Changing a nanobody against a cupin domain-containing protein

A proline, its ring looped back onto its own backbone, sits between a valine and a histidine in one strand of a cupin domain-containing protein from Pseudomonadota. That protein is our target, and the binder is a nanobody of 115 residues. All structures and outcomes here are computed rather than measured, so read every effect on binding as a prediction.

Target sequence: MSTPNPTQADHGTTAPRAFIAPAQLMNWNDLPREKMRPGIERAGFGGDHVLCQFAWVQPGATLRPHSHDFDQLVVVVEGECIFHVGGVPHACRPGSLLRVPPHTEHYIEVVGDKPVFEIDLFAPVREDYAHLMDHQREPAA

Starting nanobody: QVQLVESGGGLVQAGGSLRLSCAASGFTSDIIMNAWYRQAPGKEREWVAAILDAFGITKYADSVKGRFTISRDNAKNTVYLQMNSLKPEDTAVYYCYVESVGNYWGQGTQVTVSA

Modelled complex:
Amino acid sequence: MSTPNPTQADHGTTAPRAFIAPAQLMNWNDLPREKMRPGIERAGFGGDHVLCQFAWVQPGATLRPHSHDFDQLVVVVEGECIFHVGGVPHACRPGSLLRVPPHTEHYIEVVGDKPVFEIDLFAPVREDYAHLMDHQREPAA
Amino acid sequence: QVQLVESGGGLVQAGGSLRLSCAASGFTSDIIMNAWYRQAPGKEREWVAAILDAFGITKYADSVKGRFTISRDNAKNTVYLQMNSLKPEDTAVYYCYVESVGNYWGQGTQVTVSA
């Protein structure tokens, strides 16, 4: 039992709402997208322990360096970009794989005039991105 | 067998110039990036300059912009770092770095800039 209030039912079990189905099949083109910033759209798909963030980045989009305390794996699917990791530029093109270490500032810079489509993988699920999986879960009561 | 051999280090007075070379051999896949790093005594290794070979773009750390130039001679498979207006704080061991089907480091070459 949850110990903070032993006389109550464990309503404090914060297990996420159940997924709509035991297995879920989708295409990333059908995921609901949110506008993160001008020129940047994103979507999410994941499970209990892993999150994929899908990002579509337009040329000239304004990007802020950020960091986090988990590994991030980047997969570049379309377009060309420079991924800055700890201030070091890495040339990325379709098929590029990049590991971003924990606590390392990073951001993307689009090269040329084509949009970039890239996937970010996080484990465990980032709390600040967990809403990107709401479409996979039962509606709140 | 992949080898990276740096050369061109030495002692120089502040305001002087040096040109570092990194000769690469044994690569069986395209080189994605060539870079220089440096490490001063008691400090962490830091990135200095890169050629993003895939894009033909050069990038520099803020501390060296306008003073250092990275370039490549494809015929010799050699990357250069031209270092001008050298300062005592540029004193470090300079390492060549290559991204290809792996990540490769040279042995380092000492650069010492006296006041």

Residues are numbered sequentially along each chain, not by an antibody scheme, and CDR1, CDR2 and CDR3 are the nanobody's three variable loops. Every change is made in the binder, and each design is compared with the parent, the best design up to that point. The first parent is the starting nanobody, which the modelling cannot place on the target with confidence.

My guess from the models is that I57L, in CDR2, leaves binding about unchanged. Leucine has the same size and greasy character as isoleucine, with its branch one carbon farther from the backbone. The binder's placement is uncertain with either residue, so there are no dependable contacts to compare. The parent keeps Ile57.

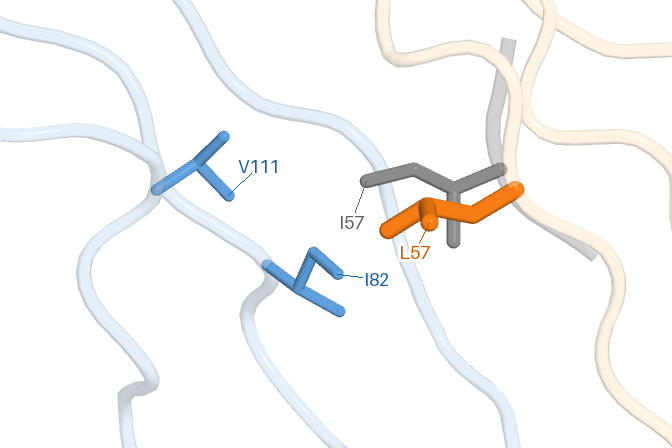
I57L beside target Ile82 and Val111, with the old side chain in gray, the new one in orange and the target's residues in blue. Throughout, dashed lines are the polar contacts of just the one model drawn; some don't hold up in repeat predictions, and the text doesn't count them.

After A50F, also in CDR2, the binder is predicted to bind more loosely. A methyl group gives way to a large aromatic ring, which needs much more room. Crowding is a plausible cause, but neither design settles into a reliable position that could show it. Ala50 stays.

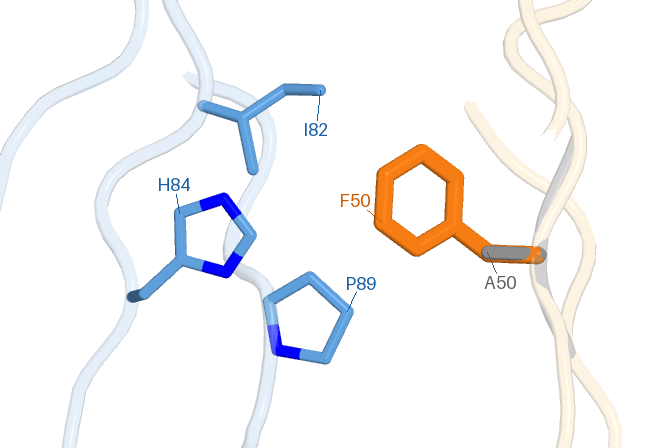
A50F near target Ile82, His84 and Pro89, with the old binder superposed on the new pose.

According to the prediction, E99A makes the binder worse at holding the target. The change strips a CDR3 side chain of its negative charge and its ability to accept hydrogen bonds. A useful polar interaction may go with them, although both complexes are too uncertain to identify a partner. Glu99 is retained.

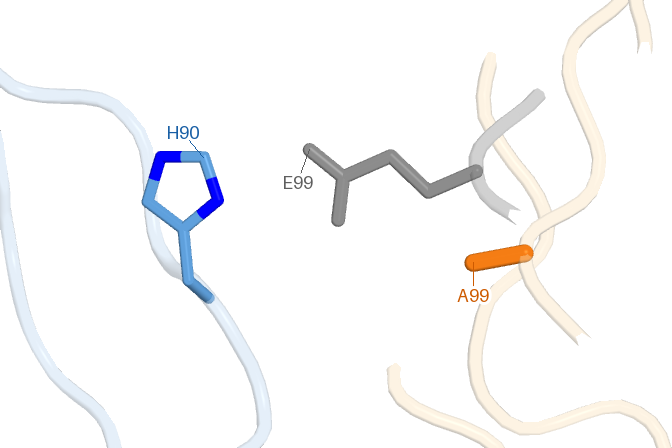
E99A shown with target His90.

Bearing the V101P substitution, the binder is expected to bind the target with much the same strength. Proline restricts the backbone and could stiffen CDR3, but Pro101 makes no consistent contact with the target, and the parent offers no trustworthy placement for Val101. Any stiffening brings no evident benefit, and the change is left behind.

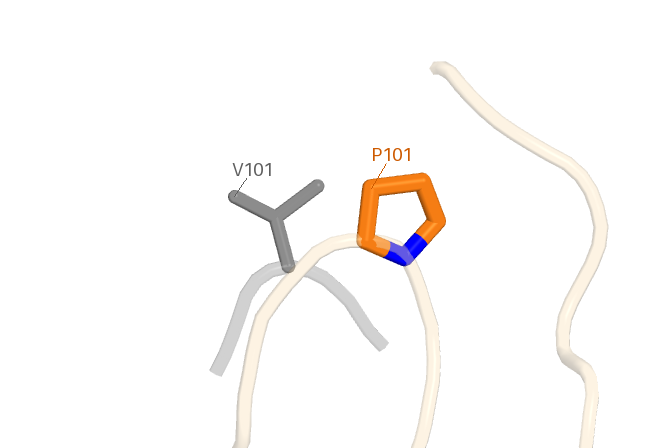
V101P, with no target residue close enough to be drawn.

My reading of the models is that A54S weakens binding. Serine adds a hydroxyl to a small nonpolar side chain in CDR2, and a hydroxyl is costly to take out of water unless it finds a hydrogen-bond partner. The position may prefer something greasier, though the binder remains poorly placed in both cases. The parent keeps Ala54.

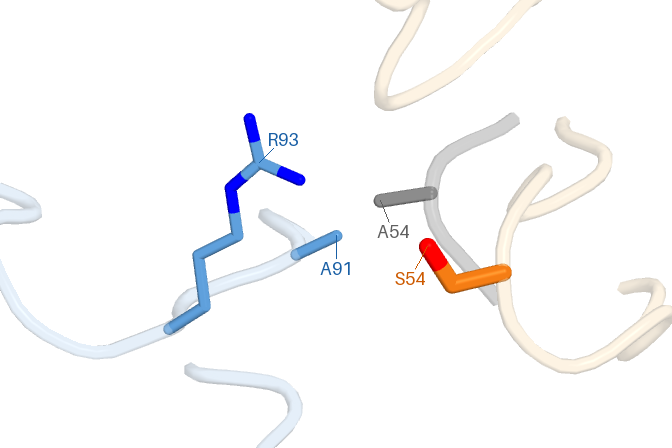
A54S next to target Ala91 and Arg93.

After L52E, the modelled binder likely binds more loosely. This puts a charged carboxylate where CDR2 had a hydrophobic side chain, an expensive exchange if the position has to be buried. With no settled arrangement before or after, that explanation is only an inference from the chemistry. Leu52 stays.

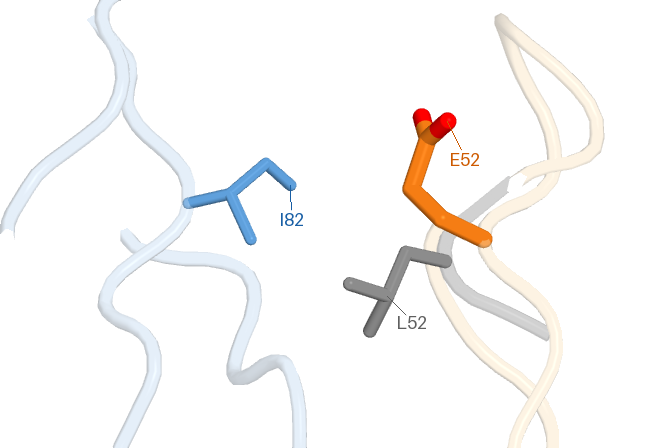
L52E near target Ile82, with the old binder superposed on the new pose.

The prediction for F55V is a binder that is worse at holding the target. Valine is still hydrophobic, but it lacks the reach and broad flat face of phenylalanine. This suggests that size or aromatic shape matters at this CDR2 position, although neither complex is defined well enough to show what the ring covers. Phe55 is kept.

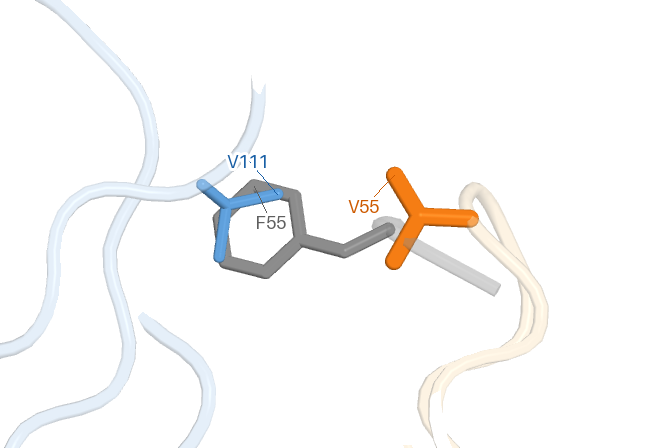
F55V near target Val111, with the old binder superposed on the new pose.

Bearing the N34T substitution in CDR1, the binder is predicted to bind the target more strongly. Thr34 has no regular contact with the target, so contacts do not explain the gain. Threonine branches close to the backbone and suits extended conformations, so it may help to organize the nanobody's own binding surface.

This design becomes the parent, and its position on the target is defined well enough to read. The binder's Leu52 lies against target Ile82, Pro89 and Ala91, a nonpolar patch on the strands. The binder's Phe55 covers target Glu80, Cys81, Ile82, Ala91 and Val111. In hindsight, that arrangement offers a reason why a charge at 52 and a smaller side chain at 55 fare poorly.

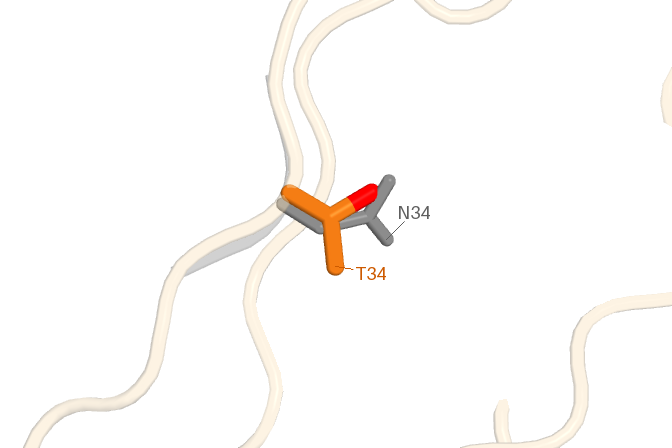
N34T, with no target residue near enough to appear.

My guess from the models is that A50I and L52F, made together in CDR2, weaken binding greatly. In the parent, Ala50 just grazes target Pro89, while Leu52 rests on the same proline and on Ile82 and Ala91. With both side chains enlarged, the binder no longer has a dependable placement. Two bulkier groups may be too much for the space around the proline, but this design cannot divide the blame between them. Neither change is kept.

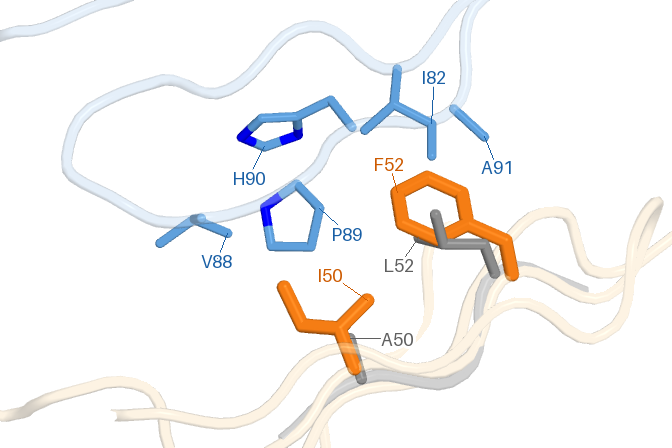
A50I and L52F with target Ile82, Val88, Pro89, His90 and Ala91, the variant superposed on the parent's pose.

After I32L in CDR1 and L52R in CDR2, the binder is expected to bind far more loosely. The parent's Ile32 touches target Ala91, beside the patch that Leu52 occupies, and the new design cannot be positioned reliably at all. Arginine brings a long, charged side chain to a nonpolar surface, which makes it the natural suspect and echoes the result with glutamate. Still, I32L is not tested alone and may contribute. The parent is unchanged.

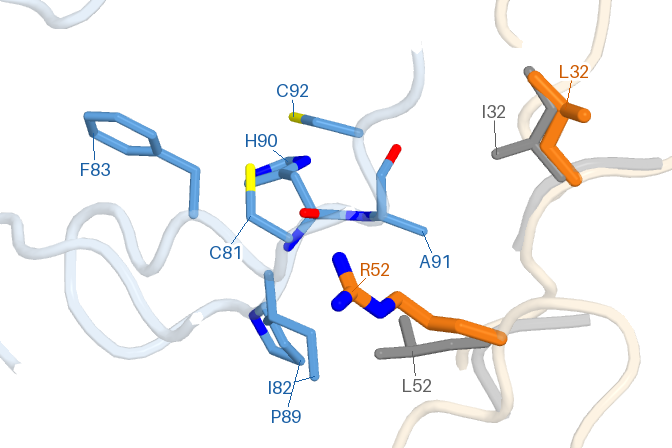
I32L and L52R with target Cys81, Ile82, Pro89, His90 and Ala91, the variant superposed on the parent's pose.

According to the prediction, K59E makes the binder no better or worse at holding the target. Lys59, in CDR2, leans on target Pro89 and forms a salt bridge with target Glu109. Glu59 keeps the proline contact but puts a negative charge close to Glu109. Trading attraction for repulsion would normally cost something, so perhaps water screens these charges and the contact with the proline matters more. With nothing gained, the parent keeps Lys59.

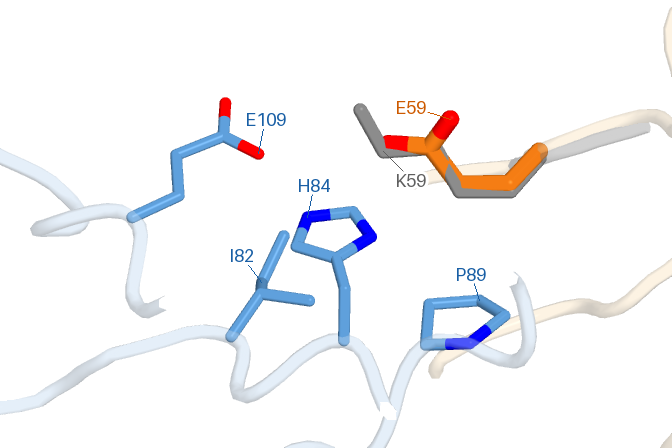
K59E among target Ile82, His84, Pro89 and Glu109.

Bearing the A54I substitution, the binder binds the target more strongly in the prediction. Ala54 only brushes target Ala91 and Arg93, whereas the longer Ile54 sits firmly against both. Arginine has a hydrocarbon stem beneath its charged tip, so it can be a good neighbor for a greasy side chain. Added nonpolar contact is the likely benefit, which also fits the poorer result with serine here. This design becomes the parent.

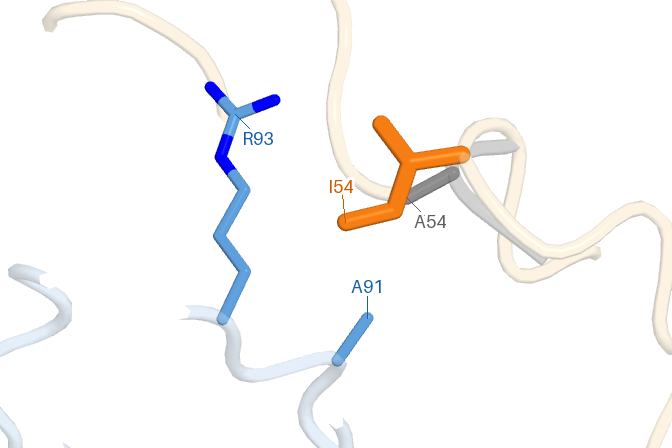
A54I beside target Ala91 and Arg93.

My reading of the models is that I32M and F55W together strengthen binding. Ile32 reaches only target Ala91, while the longer, flexible Met32 also reaches Arg93. Trp55 keeps the contacts that Phe55 has with target Glu80, Cys81, Ala91 and Val111 and gives up the one with Ile82. It also forms a hydrogen bond with Glu80, something tryptophan can do with its ring NH and phenylalanine's side chain cannot.

The surrounding interface shifts as well. The binder's Asp30 gains a salt bridge with target Arg93, its Ala50 settles against Pro89 and its Ile57 picks up Ile82, while Ile54 loses its contact with Ala91. The gain belongs to the pair of changes, and both pass into the new parent.

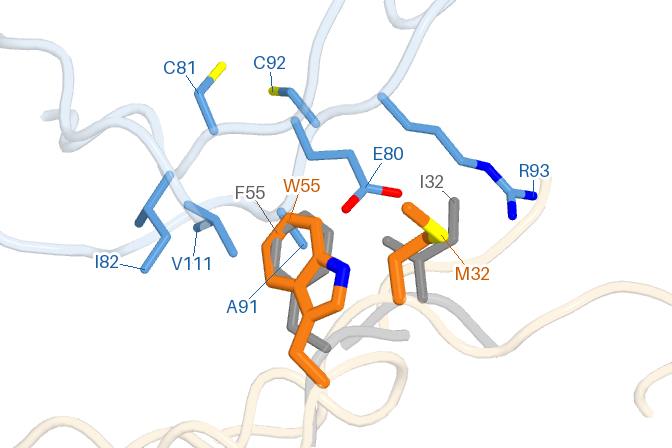
I32M and F55W with target Glu80, Cys81, Ile82, Ala91, Arg93 and Val111.

After A50V, the modelled binder likely binds more loosely. Val50 meets target Pro89 just as Ala50 does, so the extra methyl groups win no new partner, and the binder's Ile57 loses touch with target Val111. The added bulk may nudge CDR2 out of place. Phenylalanine, isoleucine and valine at 50 have each appeared in a poorer design, which points to a tight space. Ala50 stays.

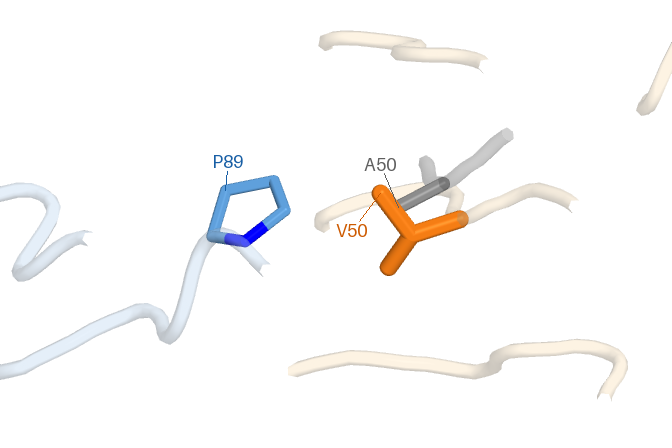
A50V next to target Pro89.

The prediction for D53F is a binder that is worse at holding the target. Neither Asp53 nor Phe53 makes a lasting contact with the target, yet the binder's Ile57 again comes away from target Val111. The effect is presumably indirect: aspartate often supports a turn by hydrogen bonding to nearby backbone, and phenylalanine could not do that for CDR2. Asp53 is retained.

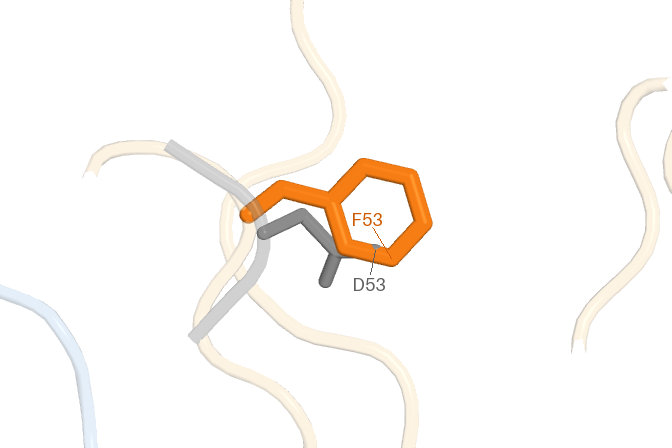
D53F, with no target residue within drawing range.

Bearing the W55F and G102S substitutions, the binder is expected to bind the target with about the same strength. Phe55 loses the hydrogen bond to target Glu80, keeps the ring's other contacts and regains Ile82. In CDR3, neither Gly102 nor Ser102 consistently touches the target. Unless the serine compensates indirectly, the hydrogen bond seems dispensable, which hints that Met32 matters in the earlier paired gain without proving it. The parent stays as it is.

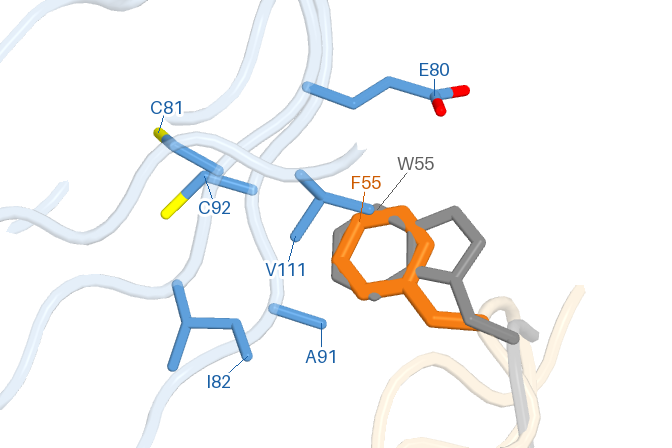
W55F with target Glu80, Cys81, Ile82, Ala91, Cys92 and Val111.

The best design overall carries I32M, N34T, A54I and F55W. It is predicted to bind far better than the starting nanobody, though its modelled interface is only moderately confident.

Final nanobody: QVQLVESGGGLVQAGGSLRLSCAASGFTSDIMMTAWYRQAPGKEREWVAAILDIWGITKYADSVKGRFTISRDNAKNTVYLQMNSLKPEDTAVYYCYVESVGNYWGQGTQVTVSA

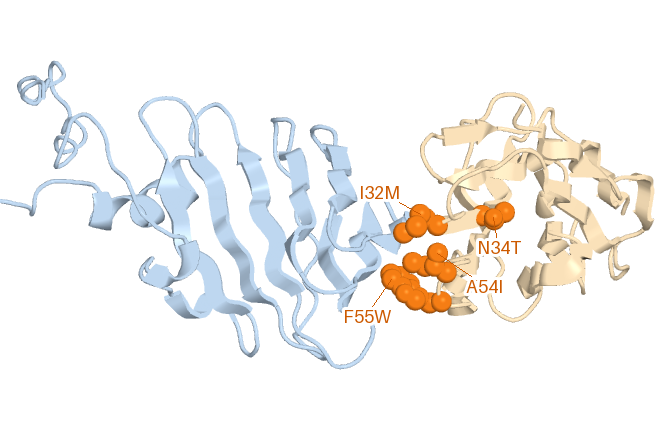
The whole final complex, with the target in pale blue, the binder in pale orange and the side chains that differ from the start as orange spheres.

What the predictions favor on this target is a closely fitted, largely nonpolar cover for Ile82, Pro89, Ala91 and Val111, supplied mostly by the binder's CDR2. That means a small residue at 50, leucine at 52, a large aromatic ring at 55, where tryptophan and phenylalanine both seem to serve, and an aliphatic side chain at 57. The framework's Trp47 extends the cover over target Gly87, Val88 and Pro89. Toward target Ala91 and Arg93, the favored design has methionine at 32 and isoleucine at 54, although the contacts of Ile54 fade once Met32 and Trp55 are present.

Polar contacts complete the interface. The binder's Glu99 hydrogen bonds to target His90 and is worth keeping, and its Asp30 pairs with target Arg93, an interaction not tested by any change at 30. The salt bridge from Lys59 to target Glu109 appears optional. Thr34 and Asp53 are favored even without steady contact with the target. The predictions argue against extra bulk at 50, charge at 52, a small polar residue at 54 and shrinking the ring at 55 to a short side chain.